The surface that this nanobody covers on ArsD, an arsenite efflux metallochaperone from Clostridia, is part helix and part loop, with hydrophobic side chains lying among polar and charged ones. Every complex described here is a model, and every binding outcome is a prediction drawn from it rather than a measurement.

Target sequence: MKKLDVYEPAMCCSTGVCGPSVDPKLVQFAQDVRWLEAQGATVNRYNLAQSLQAFADSSLIRAALEKEGNKALPAFVMNDAILLKGRYPSRDELAQWFGIGM

Starting nanobody: DVQLVESGGGSVQAGGSLRLSCAASGRTFGMLVTAWFRQAPGKEREFVVAIDLSDGTTSYADSVKGRFTISVDNAKDTVYLQMNSLKPEDTAVYYCAAFVLRRRGSPRPAYWGLGTQVTVSS

Backbone model:
């Protein structure tokens, strides 16, 4: 099964629920990640605050940030290519990337 | 090409406070994120707090939320970590780190200071 690397802006947490705050897009994406993992996919999530070295080690992500700044995030990488930048994908898009029938 | 120097470490009793400073010098343009990490003897380095210098967004480790506060003095290229209600488990070497982004690449995108010791006795 394919691997997806997700590079995210600095944030309090990846679930979309940070104390009293709820971000519905992050909540939905977290559920979609669980759905992918249930099918054997690997999803690695890195945020700029906690995973600073992962950003430093990726020439692809550094180039995107140099060109577009924080607007390049979130960035979704598969097979050493950025599939999407600047927004979270739908479940349909994720299914297409992984070759999963819906 | 960016140098990070931590200061303000020392020994304090449990419940006390310390303020750490991270002074950046050299070619500081393009600094995007400044972070504090810490490492206790025999343990892996762990994330404490970070600030995105472009928009002020902060991220704190759960173990320090409500006790630690990060702040920035852009005029001095200095980041501060105010540590209140200190506990013995906060004892560690504290490292400042920075992620730097420039159009013309730097030799490396991440820089680390040499660390400052914080010791909290019970």
């Amino acid at each position: 099964m394919k691997k997806l690397d997700v590079y995210e802006p600095a944030m309090c947490c990846s679930t979309g629920v940070c104390g009293p705050s709820v971000d519905p897009k992050l909540v939905q994406f977290a559920q979609d990640v669980r759905w992918l993992e249930a099918q054997g996919a690997t999803v690695n999530r890195y945020n700029l605050a906690q995973s600073l070295q992962a950003f430093a080690d990726s020439s692809l992500i550094r180039a995107a940030l140099e060109k577009e700044g924080n607007k390049a995030l979130p960035a979704f990488v598969m097979n050493d290519a950025i599939l999407l930048k600047g927004r979270y994908p739908s479940r349909d898009e994720l299914a297409q990337w992984f070759g999963i029938g819906m | 090409d960016v140098q990070l120097v931590e200061s303000g470490g020392g020994s304090v009793q449990a419940g006390g406070s310390l303020r750490l400073s991270c002074a950046a010098s050299g070619r500081t343009f393009g600094m995007l994120v400044t972070a504090w990490f810490r490492q206790a003897p025999g343990k892996e380095r762990e994330f404490v707090v970070a600030i995105d210098l472009s928009d002020g967004t902060t991220s704190y480790a759960d173990s320090v939320k409500g006790r630690f506060t990060i702040s920035v003095d852009n005029a001095k290229d200095t980041v501060y970590l105010q540590m209140n209600s200190l506990k013995p488990e906060d004892t560690a070497v504290y490292y400042c780190a920075a992620f730097v982004l420039r159009r013309r690449g730097s030799p490396r995108p991440a820089y680390w200071g040499l660390g400052t010791q914080v010791t909290v006795s019970s």

Residues are numbered sequentially along each chain, not by an antibody scheme. At the start, the binder's CDR1 lies against target Leu48, while CDR2 and the framework reach Met11, Ala49, Gln50 and Asn70. CDR3 covers the helical stretch from Leu52 to Glu66. Each trial mutates the baseline, meaning the best design so far, and is compared with it.

Problem: What does P109E do in the binder's CDR3?

Solution: It is predicted to bind far worse. Pro109 rests against target Ala56 and Arg62, and with glutamate the model finds no reliable binding arrangement. A nearby arginine might seem to invite an acid, but burying a charge beside Ala56 probably costs more than pairing could repay.

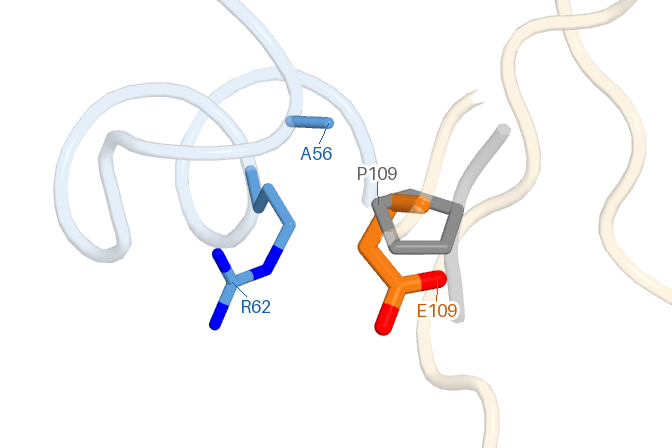
P109E near target Ala56 and Arg62, with the old side chain gray, the new one orange and target residues blue. Only one of the repeated predictions is pictured each time, with dashes for its possible hydrogen bonds; the text goes by what most predictions agree on, which may be fewer bonds.

Problem: How does A97I, at the base of CDR3, fare?

Solution: The calculation strongly disfavors it. Binder Ala97 only grazes target Leu52, and the isoleucine variant cannot be placed with confidence. A light contact need not mean spare room: the branched side chain may crowd the interface or the loop's base.

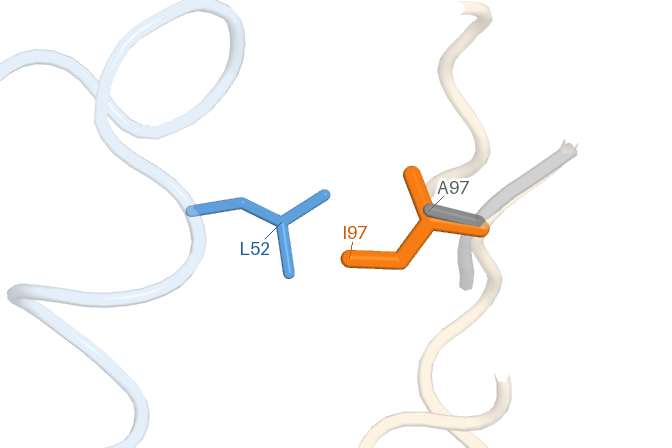
A97I, laid onto the earlier design's pose, beside target Leu52.

Problem: What happens with P109A?

Solution: This variant is a far better predicted binder and becomes the baseline. Ala109 meets target Ala56 and Arg62 just as proline did, so the local contacts do not explain the gain. Elsewhere, binder Phe37 reaches Gln50, and binder Thr57 and Ser59 settle against Met11. The binder gives up its Leu32 contact with Leu48 and its Ser59 hydrogen bond to the Met11 backbone, which suggests a small reseating.

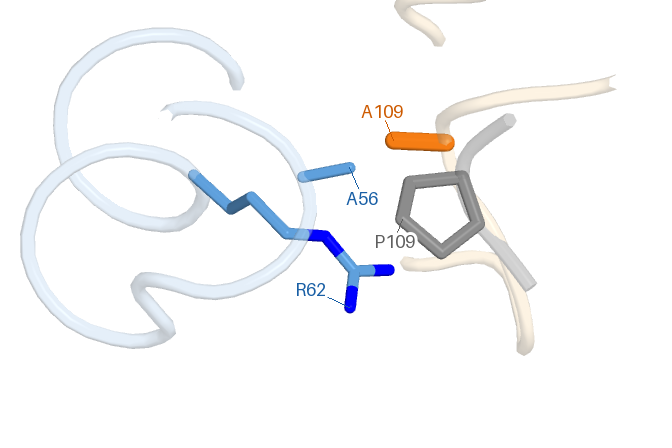
P109A beside target Ala56 and Arg62.

Problem: What is the effect of A110L, next door in CDR3?

Solution: It is expected to enhance affinity, and it joins Ala109 in the baseline. Alanine only brushes target Leu52, Gln53 and Ala56, whereas leucine sits firmly against them, plausibly burying more of this helix's nonpolar surface. Binder Val33 also gains Leu52, and binder Ser54 and Ser59 form hydrogen bonds to Asn70 and the Met11 backbone, respectively. Contacts from binder Phe37 and Thr57 fall away.

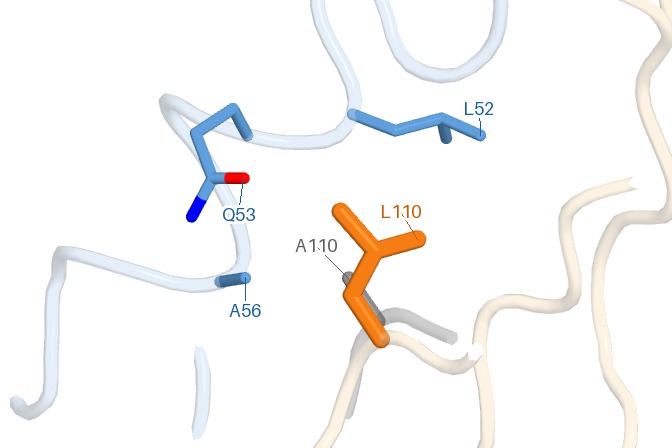
A110L beside target Leu52, Gln53 and Ala56.

Problem: How does L32A/F99M, spanning CDR1 and CDR3, compare?

Solution: The pair is predicted to destabilize the complex severely. In the baseline, binder Leu32 touches target Leu48, and Phe99 lies across Leu48, Leu52, Phe55 and Ala56. The variant has no dependable pose. Shortening one side chain and replacing a flat ring with a flexible chain probably weakens the hydrophobic center, though the two effects cannot be separated.

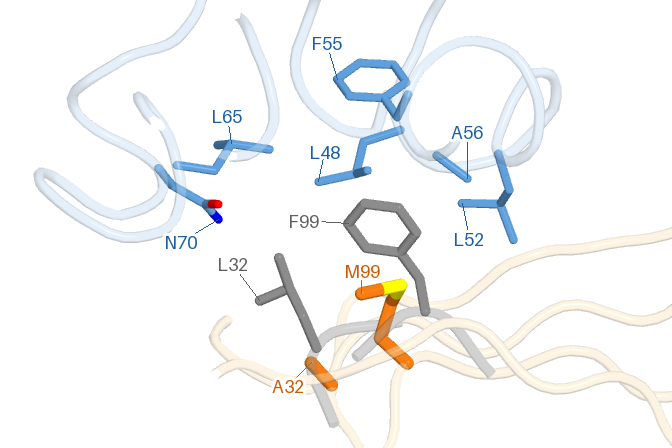
L32A/F99M, laid onto the earlier design's pose, near target Leu48, Leu52, Phe55 and Ala56.

Problem: What follows from L101R in CDR3?

Solution: A far poorer predicted binder results. Leu101 nestles among target Arg62, Leu65 and Glu66, and with arginine the docking becomes uncertain. Although charged residues flank this site, leucine probably suits it by covering Leu65 and the nonpolar stems of those neighbors.

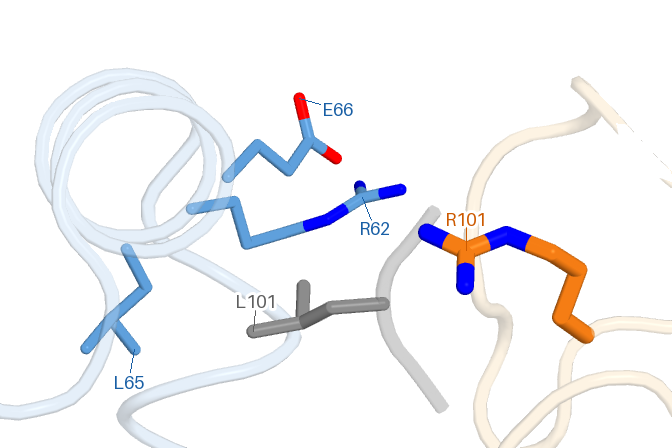
L101R, laid onto the earlier design's pose, near target Arg62, Leu65 and Glu66.

Problem: How does L32G in CDR1 turn out?

Solution: It is predicted to bind worse. Glycine loses the contact that binder Leu32 makes with target Leu48, and a new contact between binder Phe99 and Leu65 does not compensate. Position 32 appears to need a side chain that helps cover Leu48, and glycine may also loosen the loop.

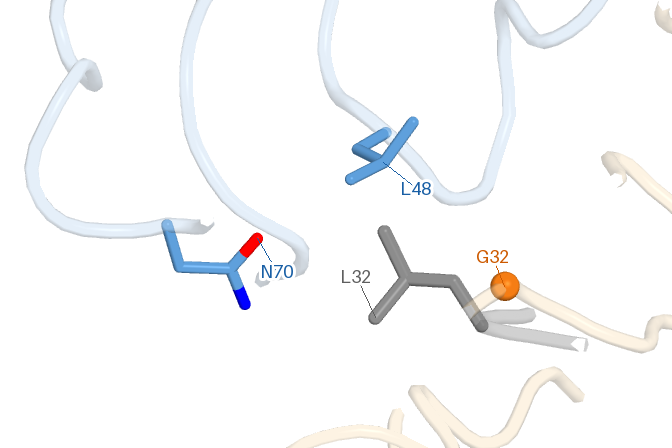
L32G near target Leu48 and Asn70.

Problem: What does R108M do in CDR3?

Solution: It is expected to reduce affinity sharply. Binder Arg108 barely reaches target Arg62, while methionine settles against Leu65 and the backbone of binder Gly105 gains a hydrogen bond to Glu66. However, binder Leu101 loses Arg62 and Leu65, and the Ser106 backbone loses its hydrogen bond to Arg62. The new contacts seem to come at the expense of a better loop arrangement.

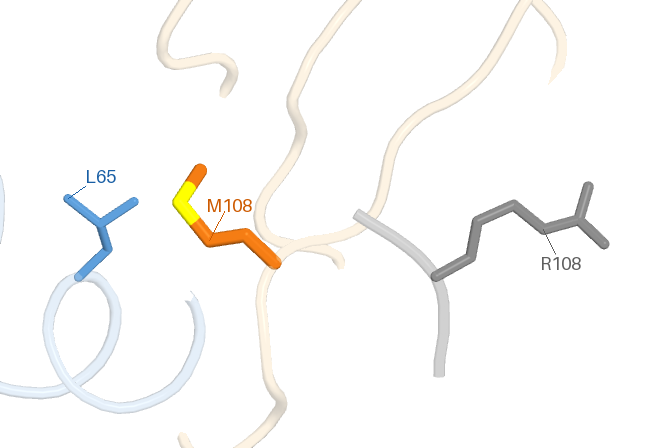
R108M beside target Leu65, with the old binder laid onto the new pose.

Problem: Where does the CDR3 pair L101I/A109P leave the design?

Solution: Predicted binding is about the same, and the baseline stands. Ile101 keeps target Arg62, Leu65 and Glu66, Pro109 keeps Ala56 and Arg62, and binder Phe99 adds Leu65. Both swaps preserve nonpolar character. Proline's return carries no evident cost here, so alanine's earlier advantage may depend on its neighbors, or Ile101 may offset the change.

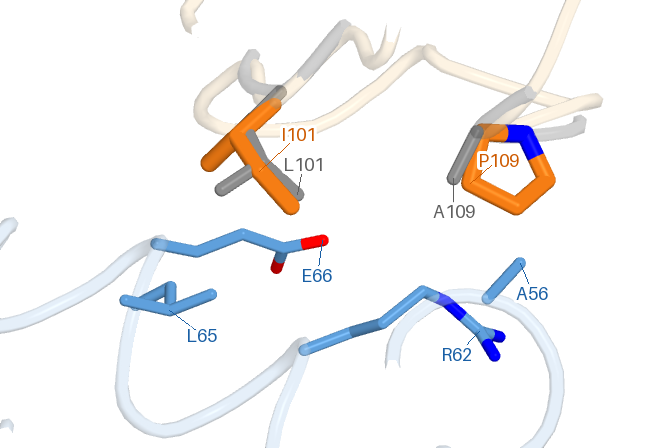
L101I/A109P beside target Ala56, Arg62, Leu65 and Glu66.

Problem: What comes of R108I/L110F, both in CDR3?

Solution: The calculation disfavors this pair by a wide margin. Binder Arg108 skims target Arg62 and Leu110 fits against Leu52, Gln53 and Ala56, but the variant yields no trustworthy arrangement. Phenylalanine may be too bulky, and losing Arg108 was already costly in the methionine trial, so either mutation could be responsible.

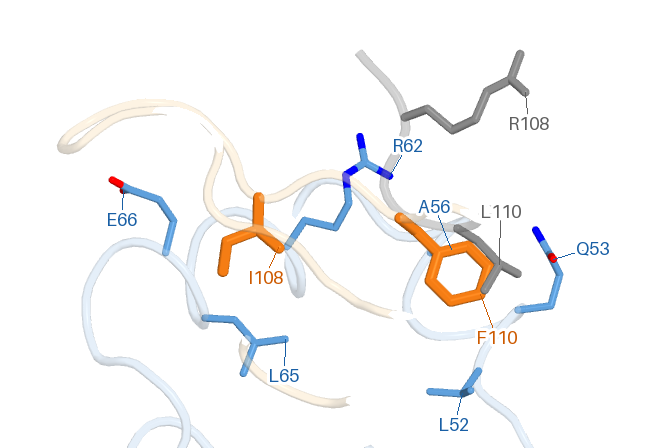
R108I/L110F near target Leu52, Gln53, Ala56 and Arg62.

Problem: How does A35T/D52E, in CDR1 and CDR2, perform?

Solution: It is a poorer predicted binder. Binder Ala35 only grazes target Leu52, and Asp52 lightly touches Ala10, Leu48 and Asn70. Thr35 now forms a hydrogen bond to the Ala49 backbone, and Glu52 leans on Ala10. Meanwhile, binder Val33 loses Leu52, and binder Ser54 and Ser59 lose their hydrogen bonds to Asn70 and Met11. Together, the larger side chains may displace more than they add.

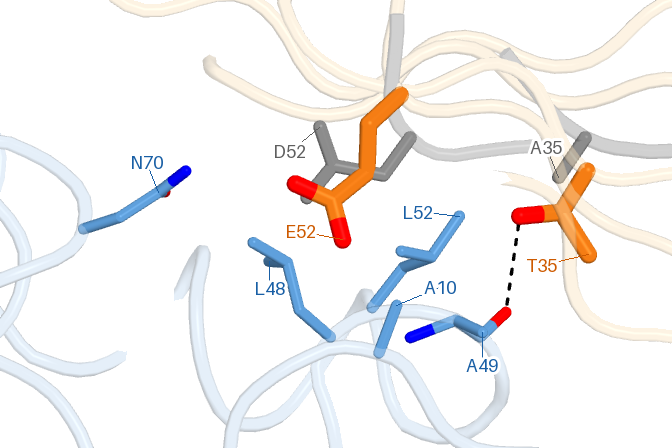
A35T/D52E near target Ala10, Leu48, Ala49, Leu52 and Asn70.

Problem: What is the result of L110W?

Solution: The variant is predicted to bind much worse. Where binder Leu110 fits against target Leu52, Gln53 and Ala56, tryptophan leaves the model without a convincing pose. Since leucine improved on alanine, the site seems to have room for a medium side chain but not a large ring system.

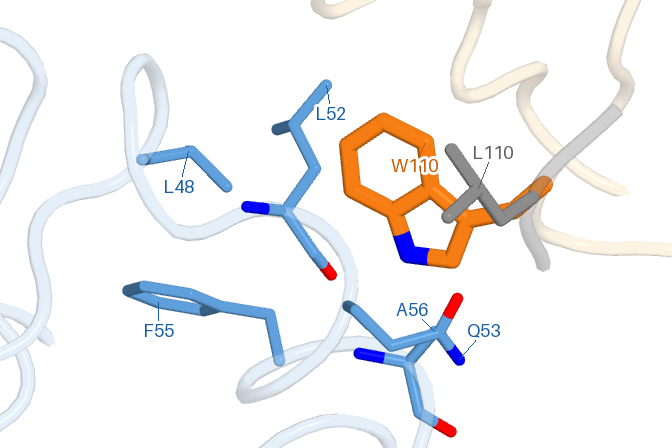
L110W, laid onto the earlier design's pose, near target Leu52, Gln53 and Ala56.

Problem: What does G105R change in CDR3?

Solution: Expected affinity hardly moves, and the mutation is not kept. Binder Gly105 brushes target Glu66, whereas arginine brushes target Ser59 and forms no salt bridge. Binder Leu110 also slips off Ala56. The long side chain probably stays mostly in solvent.

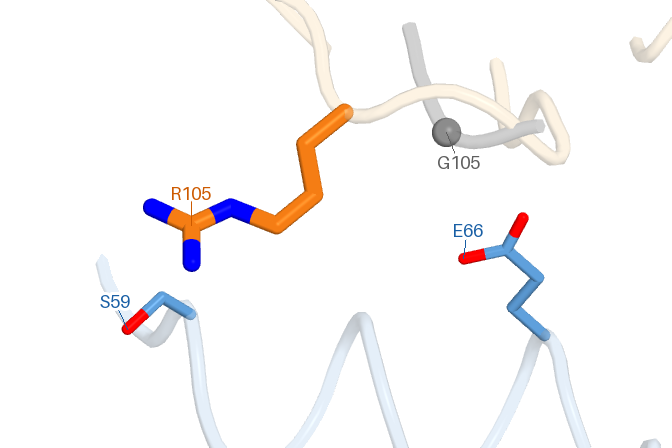
G105R near target Ser59 and Glu66.

Problem: How does L32Y/R102H, in CDR1 and CDR3, compare?

Solution: The pair is predicted to stabilize the complex, and both mutations enter the baseline. Tyr32 retains leucine's contact with target Leu48 and extends to Asn70, hydrogen bonding to that residue's side chain and backbone. His102, like the arginine before it, only skims Glu66.

Binder Asp55 gains a hydrogen bond to Asn70, Phe37 regains Gln50 and Phe99 reaches Arg62, while binder Ser59 loses its bond to Met11 and Leu110 loses Ala56. Tyrosine's nonpolar ring and polar tip make it the likelier contributor, but neither mutation is tested alone.

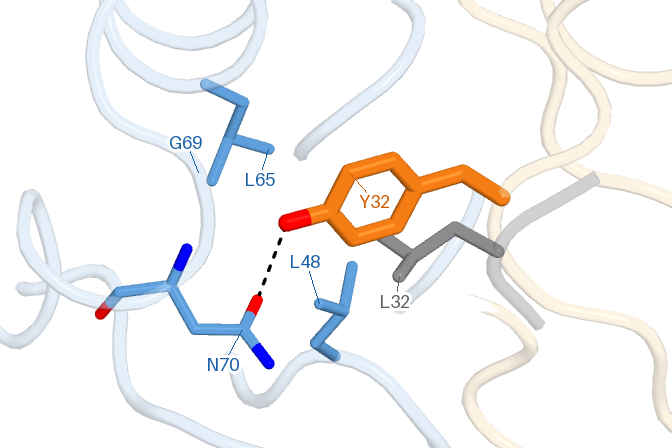
L32Y beside target Leu48, Leu65, Gly69 and Asn70.

Problem: What happens with R108G/L110N in CDR3?

Solution: A large drop in affinity is expected. Binder Arg108 has no lasting target contact in this baseline, Leu110 lies against target Leu52 and Gln53, and the variant cannot be docked reliably. Asparagine puts a polar amide against Leu52, and glycine may unsettle the loop. Either could contribute.

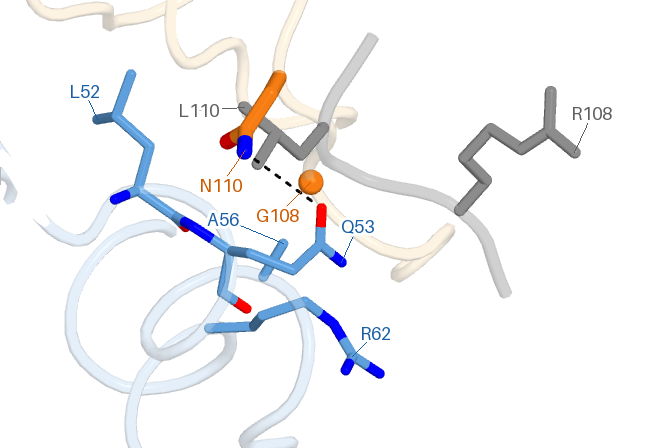
R108G/L110N near target Leu52, Gln53, Ala56 and Arg62.

Problem: How does S59Y in the binder's CDR2 fare?

Solution: The calculation disfavors it. Serine lightly touches target Ala10, Met11, Cys12 and Ala49, while tyrosine presses against Ala10. Binder Tyr32 gains Leu65, but Phe37 loses Gln50. The ring may nudge the binder out of position, though the contacts give no clear cause.

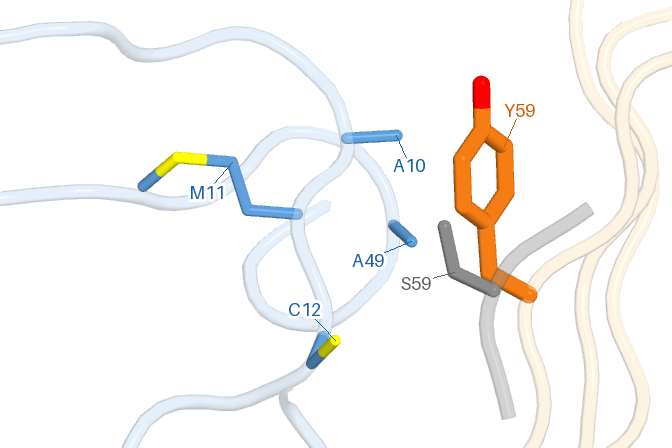
S59Y near target Ala10, Met11, Cys12 and Ala49.

Problem: What is the effect of F29D in CDR1?

Solution: Predicted binding is essentially unchanged, so the baseline stays. Neither side chain makes steady contact with the target, which probably explains why so drastic a swap matters so little. Binder Ser59 regains its hydrogen bond to the Met11 backbone, without evident benefit.

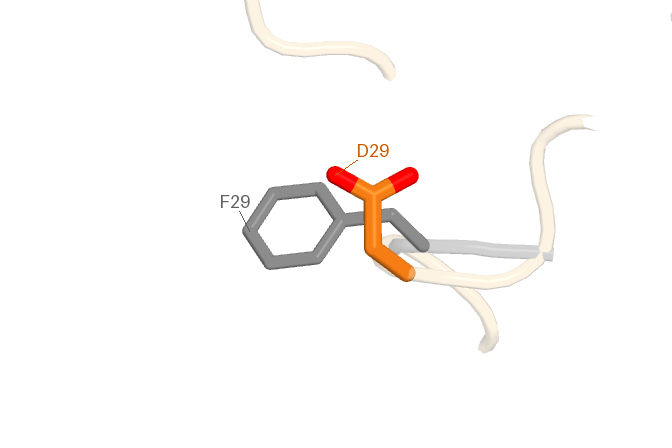
F29D, with no target residue close enough to be drawn.

Problem: What does T58P do in CDR2?

Solution: The calculation rates it about level with the baseline, and it is not carried forward. Binder position 58 stays clear of the target with either residue. Binder Asp55 loses its hydrogen bond to target Asn70, suggesting that this bond is dispensable.

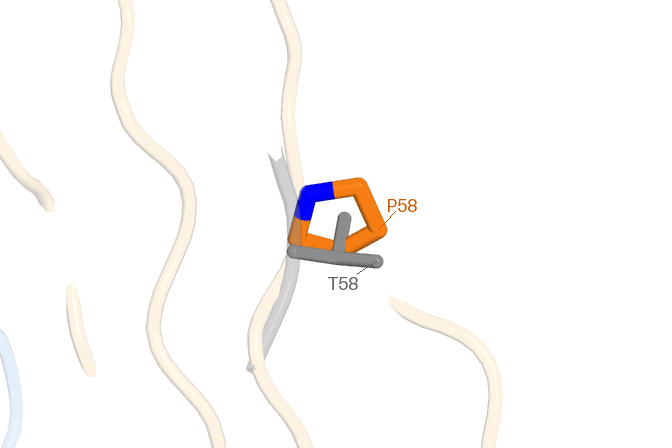
T58P, with no target residue close enough to be drawn.

Problem: How does L101E in CDR3 turn out?

Solution: It is predicted to bind far worse. Binder Leu101 covers target Arg62, Leu65 and Glu66, and glutamate leaves no well-defined complex. Both charges are now disfavored here, while isoleucine was tolerated within a pair, so the site most likely needs a nonpolar side chain.

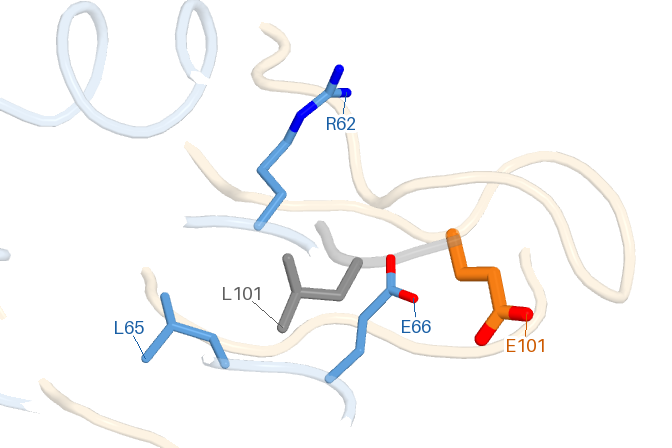
L101E, laid onto the earlier design's pose, near target Arg62, Leu65 and Glu66.

The best design overall carries L32Y/R102H/P109A/A110L. It is predicted to bind far better than the starting nanobody, and its interface is modeled with confidence.

Final nanobody: DVQLVESGGGSVQAGGSLRLSCAASGRTFGMYVTAWFRQAPGKEREFVVAIDLSDGTTSYADSVKGRFTISVDNAKDTVYLQMNSLKPEDTAVYYCAAFVLHRRGSPRALYWGLGTQVTVSS

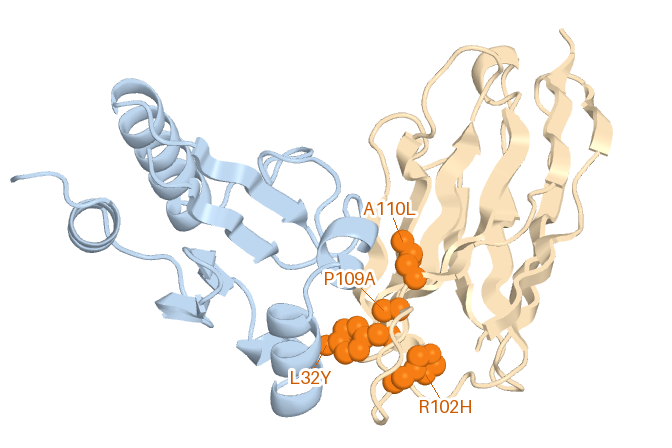
The whole final complex, with the target pale blue, the binder pale orange and the side chains that differ from the start as orange spheres.

Against this target, the predictions favor a closely fitted nonpolar center. Binder Phe99 spans target Leu48, Phe55, Ala56, Arg62 and Leu65, with Val33 helping to cover Leu48 and Leu52. Position 101 wants an aliphatic side chain over Leu65, position 109 a small nonpolar one beside Ala56, and position 110 a leucine against Leu52 and Gln53. Binder Phe37, Phe47 and Ala50 cover the target loop at Ala49 and Gln50.

At the rim, the favored design uses Tyr32, introduced together with His102, to bridge target Leu48 and Asn70. Binder Asp52 and Asp55 also hydrogen bond to Asn70, and the Ser106 backbone bonds to Arg62.

The predictions argue against a charge at binder position 101, glutamate at 109, bulkier residues at 97 and 59, tryptophan at 110 and glycine at 32. They also favor keeping Arg108, which may support the shape of CDR3 despite making little contact itself.